Mutating a minibinder against a Burkholderiales XRE family protein

The target is a putative transcriptional regulator of the XRE family, from Burkholderiales.

Target sequence: MSTFSLALPDEICRELGQRVHDRRVGMNLPASELAARIGVSHRTVLRFEATGKCTLDTFVKILEALGAIEDLQPVLAAPVQSVAEMRERATASTRKRAYRKRTNP

Starting binder sequence: SGELSNQLDSLFEQFREDPDSPEFRADFESFAEKLIERGAAEIFNEGYPEGIPEFFSENADAILEAVDAIDAAQ

A model of the two together, with the target as the first chain:
């Protein structure tokens, strides 16, 4: 288990890049196909996997395409402290927000 | 996607696998010479005081932009 609190930011980025590579390869998904699904160049995917550098928007799209977006949910989330917060979360999960369900490849 | 673009793709893969490999170093040096010849010498003015892997990681965006600019001028 890696300990991010002991790592430099560049080391964390490279670790995330490696994790994306490993998951993509485990799914038998070519980098060119991932790039096409999320609307970026093939080299953008390769650069991310090598260095961990990309825009936040691209990172989110990568996580969605790899089925890992739920892992982002707790990042910076406030702890659930009240019934009102629990109700808001449940309501949000059953309402469709005005998110685009699919971006064109 | 020209020769430089294909070389850059390969460099990203090699760096991810092993930044310290002799193959990565040799391929990077060949690629750098081609970038310098094509007008991107400024990226390399300081050389590699921290080593080639550190340079590649720190300058990946500038390198990609240079390759894109060269391809667009073709």
């Amino acid at each position: 288990m890696s300990t991010f609190s002991l790592a430099l930011p560049d080391e964390i980025c490279r670790e995330l890049g490696q994790r994306v590579h490993d998951r993509r390869v485990g799914m038998n998904l070519p980098a060119s196909e991932l790039a096409a699904r999320i609307g970026v160049s093939h080299r953008t995917v390769l650069r991310f996997e090598a260095t961990g550098k990309c825009t936040l928007d691209t990172f989110v799209k990568i996580l969605e395409a790899l089925g890992a977006i739920e892992d982002l949910q707790p990042v910076l989330a406030a702890p659930v402290q009240s019934v009102a917060e629990m109700r808001e979360r449940a309501t949000a999960s059953t309402r469709k927000r005005a998110y685009r369900k699919r971006t064109n490849p | 996607s020209g020769e430089l673009s294909n070389q850059l793709d390969s460099l990203f893969e090699q760096f991810r696998e092993d930044p310290d490999s002799p193959e990565f170093r040799a391929d990077f040096e060949s690629f750098a010479e081609k970038l310098i010849e094509r007008g991107a010498a400024e990226i390399f003015n300081e050389g590699y005081p921290e080593g080639i892997p550190e340079f590649f990681s720190e300058n990946a965006d500038a390198i990609l932009e240079a390759v894109d600019a060269i391809d667009a001028a073709q």

All structures and binding outcomes here are computer predictions, not measurements.

In the S5->W + D9->E variant, the binder's predicted hold on the target is weaker. Both positions are in the binder's first helix, where S5 only grazes target R43, while D9 forms a salt bridge with it and rests against target L46. The variant cannot be placed reliably on the target. Glutamate keeps the charge, so its extra length or the bulk of tryptophan may be responsible.

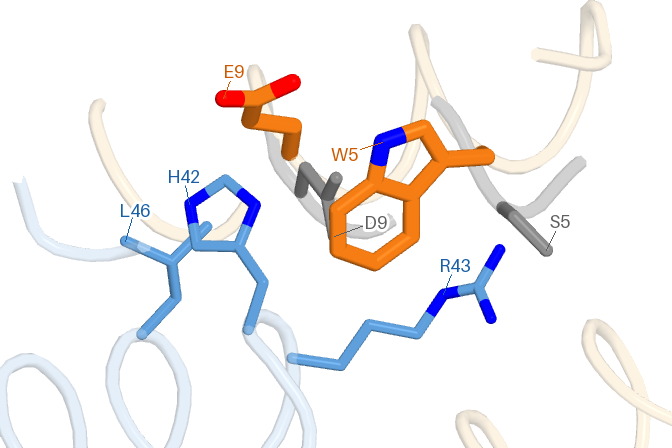
Binder D9->E and S5->W beside target H42, R43 and L46, with old side chains gray, new ones orange and target residues blue. Throughout, dashed lines are the polar contacts of just the one model drawn; the text counts only contacts that most of the models share.

Carrying E13->G + R16->M, the binder is predicted to bind worse than the parent sequence, meaning the best design so far. In the parent's first helix, E13 brushes target L46 and R16 lies against target H21, E49 and A50. No trustworthy pose emerges for the variant. Glycine may loosen the helix, and methionine gives up a positive charge beside the target's acidic E49.

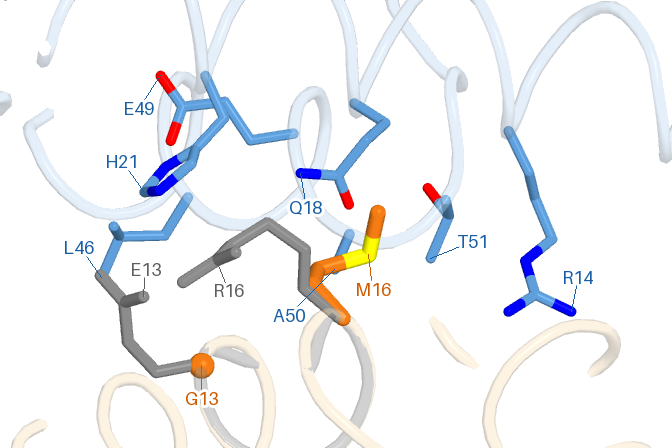
Binder R16->M and E13->G overlaid on the parent's pose, with target R14, Q18, H21, L46, E49, A50 and T51.

The modelled complex with the D9->Q variant is less tight than with the parent sequence, and its geometry is uncertain. Glutamine can hydrogen bond but has no charge to pair with target R43, so this single mutation suggests that the aspartate's salt bridge matters.

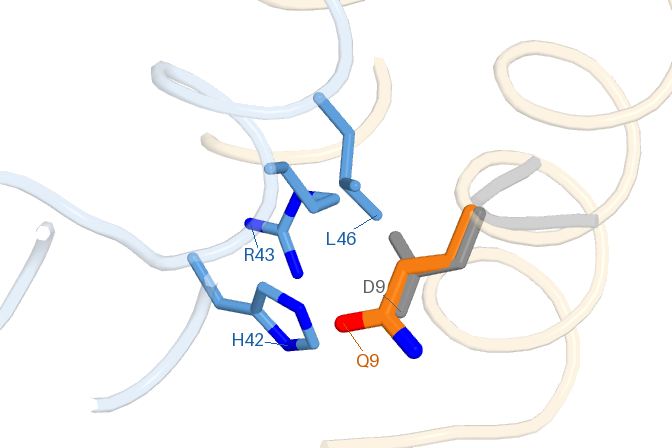
Binder D9->Q with target H42, R43 and L46.

Once E13->S + E58->D is made, the binder is expected to grip about as tightly as the parent sequence, which stays in place. Serine loses the faint touch on target L46. In the fourth helix, D58 gains a salt bridge to target K53 but, like the glutamate, sits near the negative charge of target D10.

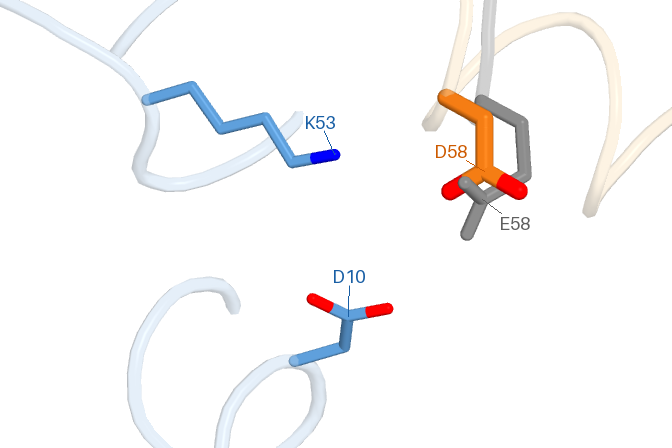
Binder E58->D with target D10 and K53.

The mutation L64->E makes the predicted hold much tighter. Leucine at this fourth-helix position hardly reaches target R43 and R47, whereas glutamate lies against the former and forms a salt bridge with the latter. The first helix also engages target R43 more fully, through a hydrogen bond from S5 and packing from L8 and F12. An acid suits this positive patch and may hold the arginines where other binder residues can meet them. This variant becomes the parent sequence.

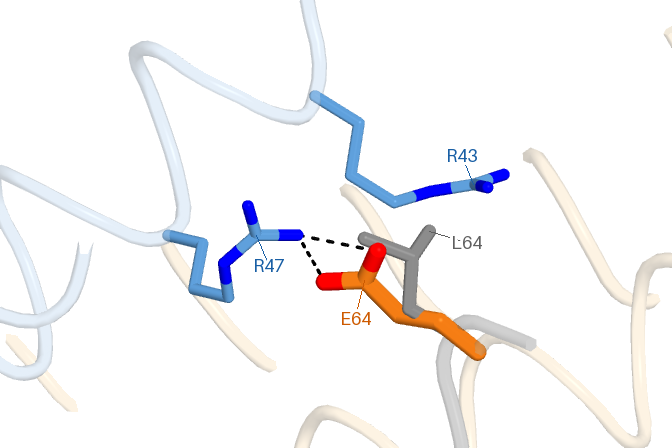
Binder L64->E with target R43 and R47.

The computed verdict on E13->M + E64->F is greatly reduced binding, with no dependable pose. Phenylalanine cannot reproduce the salt bridge from E64 to target R47, a likely cause given the previous result. Replacing E13, which in this parent rests on target L46, may contribute too.

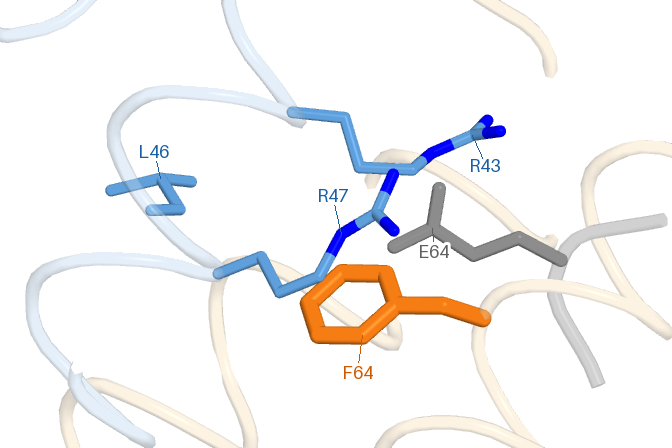
Binder E64->F with target R43, L46 and R47.

In the R16->V + S57->R variant, the modelled hold is weaker. Valine still touches target H21, E49 and A50 but loses the hydrogen bond to the histidine. In the fourth helix, position 57 loses its backbone hydrogen bond to target K53 and now sets a positive charge against target R14. Binder F15 also parts from that arginine, and E58 is no longer near target D10. Lost hydrogen bonds and the new repulsion are both plausible costs.

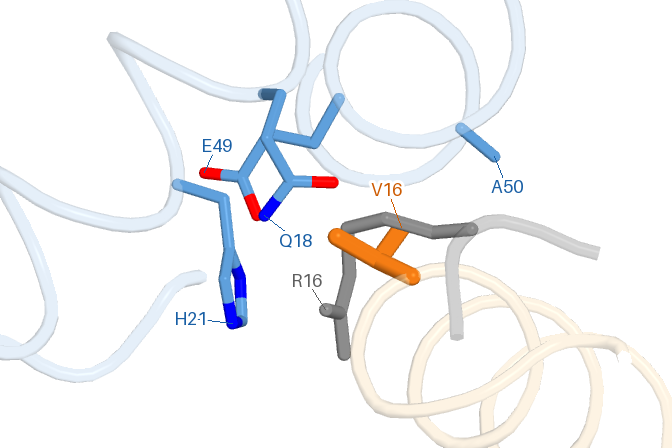
Binder R16->V with target Q18, H21, E49 and A50.

Carrying D9->E + R16->L, the binder is predicted to bind far worse than the parent sequence. E9 hydrogen bonds to target H42 in place of the salt bridge to target R43, so keeping a charge does not guarantee keeping its partner. L16 adds contact with target L46 but cannot hydrogen bond to target H21. Binder F15 also loses target R14, and S57 its bond to target K53, suggesting a wider shift that neither mutation can be blamed for alone.

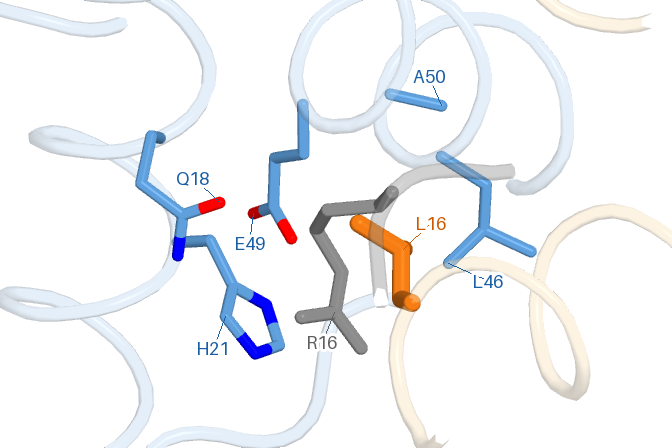
Binder R16->L with target Q18, H21, L46, E49 and A50.

The complex with the L8->V + E58->V variant is computed to be less tight than the parent's. V8, in the first helix, still meets target R43, though valine is shorter and less suited to helices than leucine. V58 removes the like charge near target D10 but also the salt bridge that this parent makes to target K53. Either mutation could account for the loss.

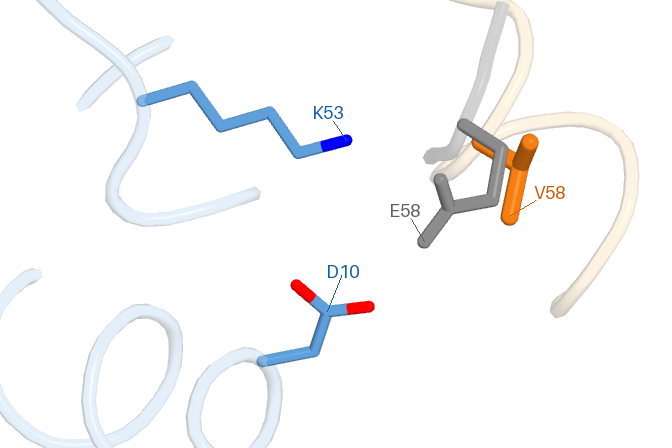
Binder E58->V with target D10 and K53.

Once F12->M + F15->S is made, the binder is expected to grip far more loosely than the parent sequence. In the first helix, F12 lies across target R43, L46, R47 and A50, and F15 covers target R14, A50 and T51. The variant has no reliable placement, possibly because these rings supply a nonpolar core that flexible methionine and small, polar serine together cannot replace.

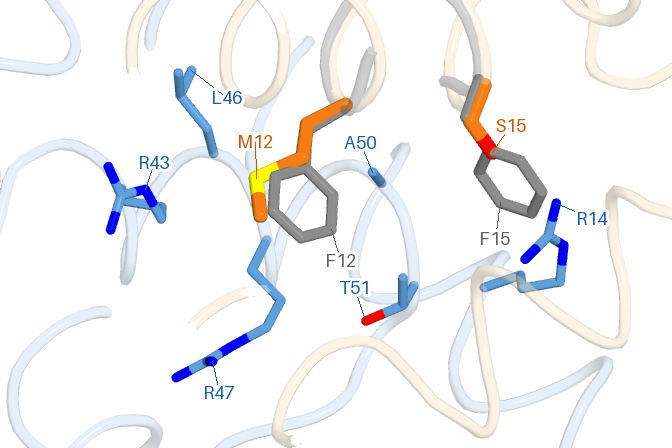
Binder F12->M and F15->S with target R14, R43, L46, R47, A50 and T51.

The mutation F12->Y leaves the predicted hold neither tighter nor looser. Tyrosine covers the same target residues, R43, L46, R47 and A50, so the ring appears to do the work while the hydroxyl is merely tolerated. The parent keeps F12.

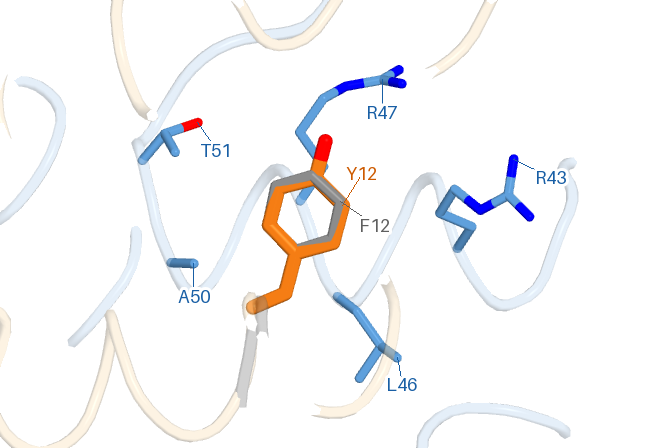
Binder F12->Y with target R43, L46, R47, A50 and T51.

The verdict on S5->Y + F12->Q is a large drop in predicted binding, without a credible pose. A bulky ring replaces the serine that hydrogen bonds to target R43, and a polar amide replaces the ring over target L46 and A50. This fits a need for an aromatic residue at binder position 12, though it does not isolate one.

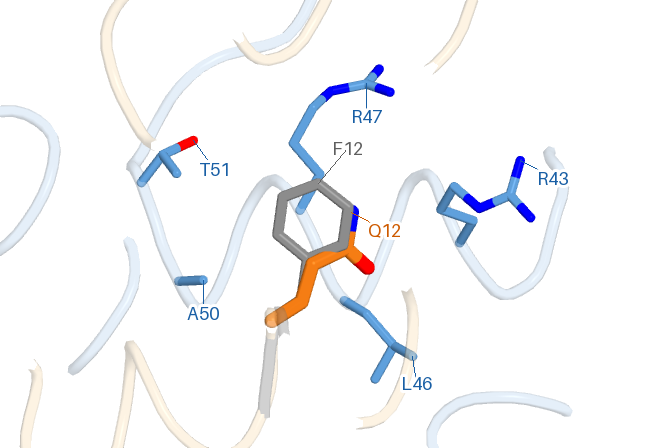
Binder F12->Q overlaid on the parent's pose, with target R43, L46, R47, A50 and T51.

In the L8->D variant, the predicted hold is much weaker, and the binder's placement is uncertain. L8 leans on target R43, so an acid might seem a natural partner. But arginine also has a hydrocarbon stem, and leucine probably offers it nonpolar cover that a short, charged aspartate cannot.

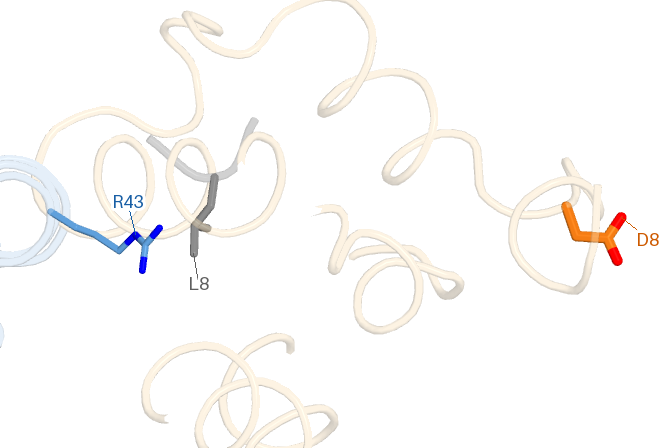
Binder L8->D overlaid on the parent's pose, with target R43.

Carrying S5->D + R16->T, the binder is modelled as binding far worse than the parent sequence. Salt bridges appear from D5 to target R43 and from binder E54 to target R14. However, threonine touches only target H21, without the hydrogen bond or the reach to target E49 and A50. Binder F12 also loses target A50, and F15 loses target R14. The new charge pairs apparently do not repay the lost packing.

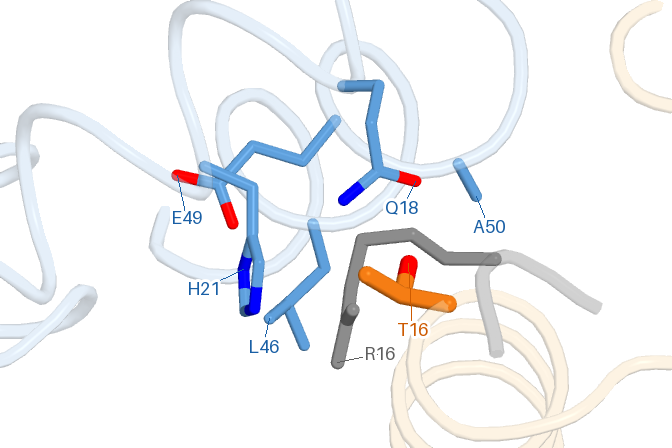
Binder R16->T with target Q18, H21, L46, E49 and A50.

The complex with the E17->D + S57->F variant is predicted to be tighter than the parent's. Position 17, in the first helix, makes no lasting target contact either way. F57 keeps the backbone hydrogen bond to target K53 and spreads its ring over target D10, R14, T51 and K53. Binder R16 gains a backbone hydrogen bond to target Q18 and a salt bridge to target E49, though it also nears the positive target R24. The added packing is an attractive explanation, but the mutations are not tested separately. Both pass into the new parent sequence.

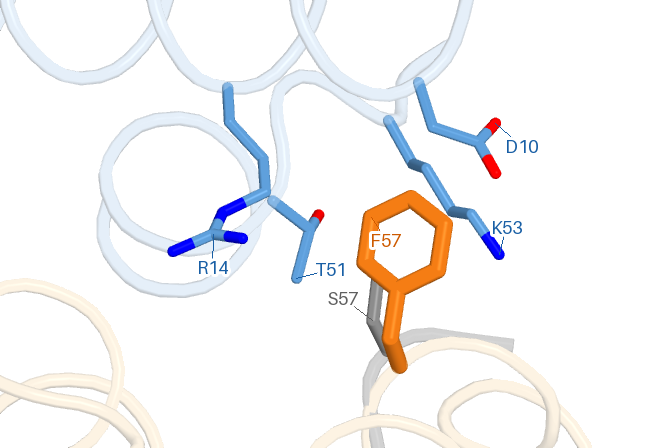
Binder S57->F with target D10, R14, T51 and K53.

Once E37->A is made, the binder is expected to grip about as tightly as the parent sequence. This second-helix position has no persistent contact with the target before or after, and the mutation is not kept.

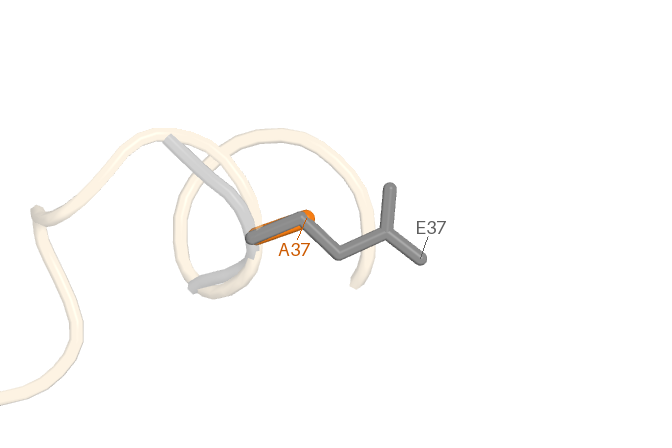
Binder E37->A, with no target residue close enough to draw.

The pair F31->L + E58->A makes the computed hold tighter. Position 31, in the second helix, does not engage the target, so contacts cannot explain any effect it has. A58 only skims target K53 and removes the negative charge near target D10. In this parent E58 lacks the salt bridge to target K53 that it had when valine was tried, so dropping the acid may now relieve repulsion at little cost. Both mutations are carried forward, with their separate shares unknown.

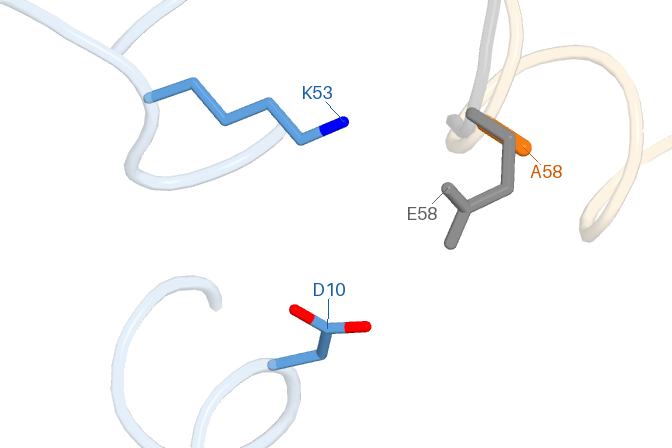
Binder E58->A with target D10 and K53.

The predicted verdict on S5->E + D68->Y is sharply reduced binding. E5 trades serine's hydrogen bond for a salt bridge with target R43. In the fourth helix, though, Y68 only hydrogen bonds to that arginine where D68 formed a salt bridge, and binder E64 loses its own bridge to it. An acid on the first helix seems a poor substitute for that arrangement.

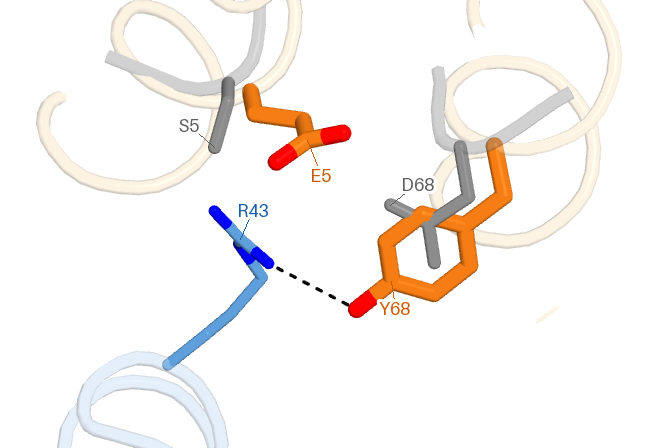
Binder S5->E and D68->Y with target R43.

In the F15->H + F57->Y variant, the modelled hold is much weaker. Y57 retains the phenylalanine's contacts and adds a hydrogen bond to target D10, while H15 loses target R14 and scarcely reaches target A50. The contacts point toward the smaller, more polar histidine, although a cost from tyrosine cannot be excluded.

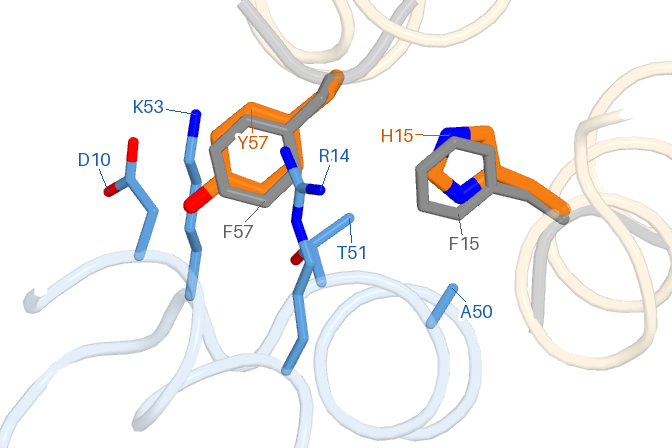
Binder F57->Y and F15->H with target D10, R14, A50, T51 and K53.

The best design overall carries E17->D + F31->L + S57->F + E58->A + L64->E. It is predicted to bind far better than the starting binder, with a confidently modelled interface.

Final binder sequence: SGELSNQLDSLFEQFRDDPDSPEFRADFESLAEKLIERGAAEIFNEGYPEGIPEFFFANADAIEEAVDAIDAAQ

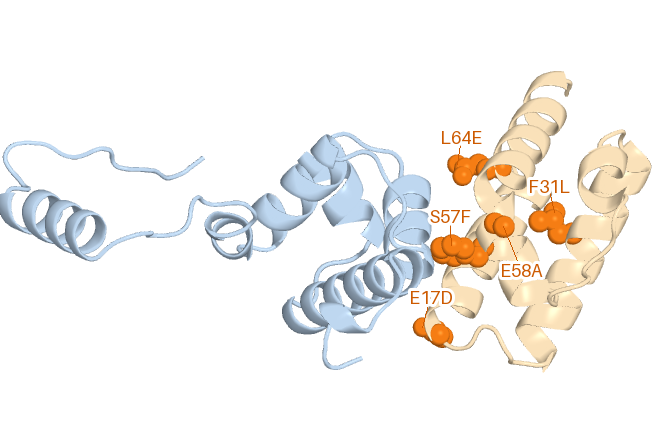
The whole final complex, with the target pale blue, the binder pale orange and side chains that differ from the start as orange spheres.

The predictions favor a binder that surrounds target R43 and R47 with well-placed acids and nonpolar cover from its first and fourth helices. Glutamate at binder position 64 is the clearest single gain, joined by aspartates at 9 and 68, a small hydrogen-bonding serine at 5 and leucine at 8. They also favor phenylalanine or tyrosine at 12 over target L46 and A50, phenylalanines at 15 and 57 around target R14, and a long arginine at 16 reaching target H21 and E49. With F57 present, a small neutral residue at 58 appears to suit the spot beside target D10.

Many of these preferences rest on paired mutations. With that caution, the predictions argue against an acid at binder position 8, a longer or neutral residue at 9, smaller or more polar replacements for the ring at 15, loss of the ring at 12, shorter uncharged residues at 16, a positive charge at 57, and giving up the acids at 64 and 68, even for a new salt bridge elsewhere.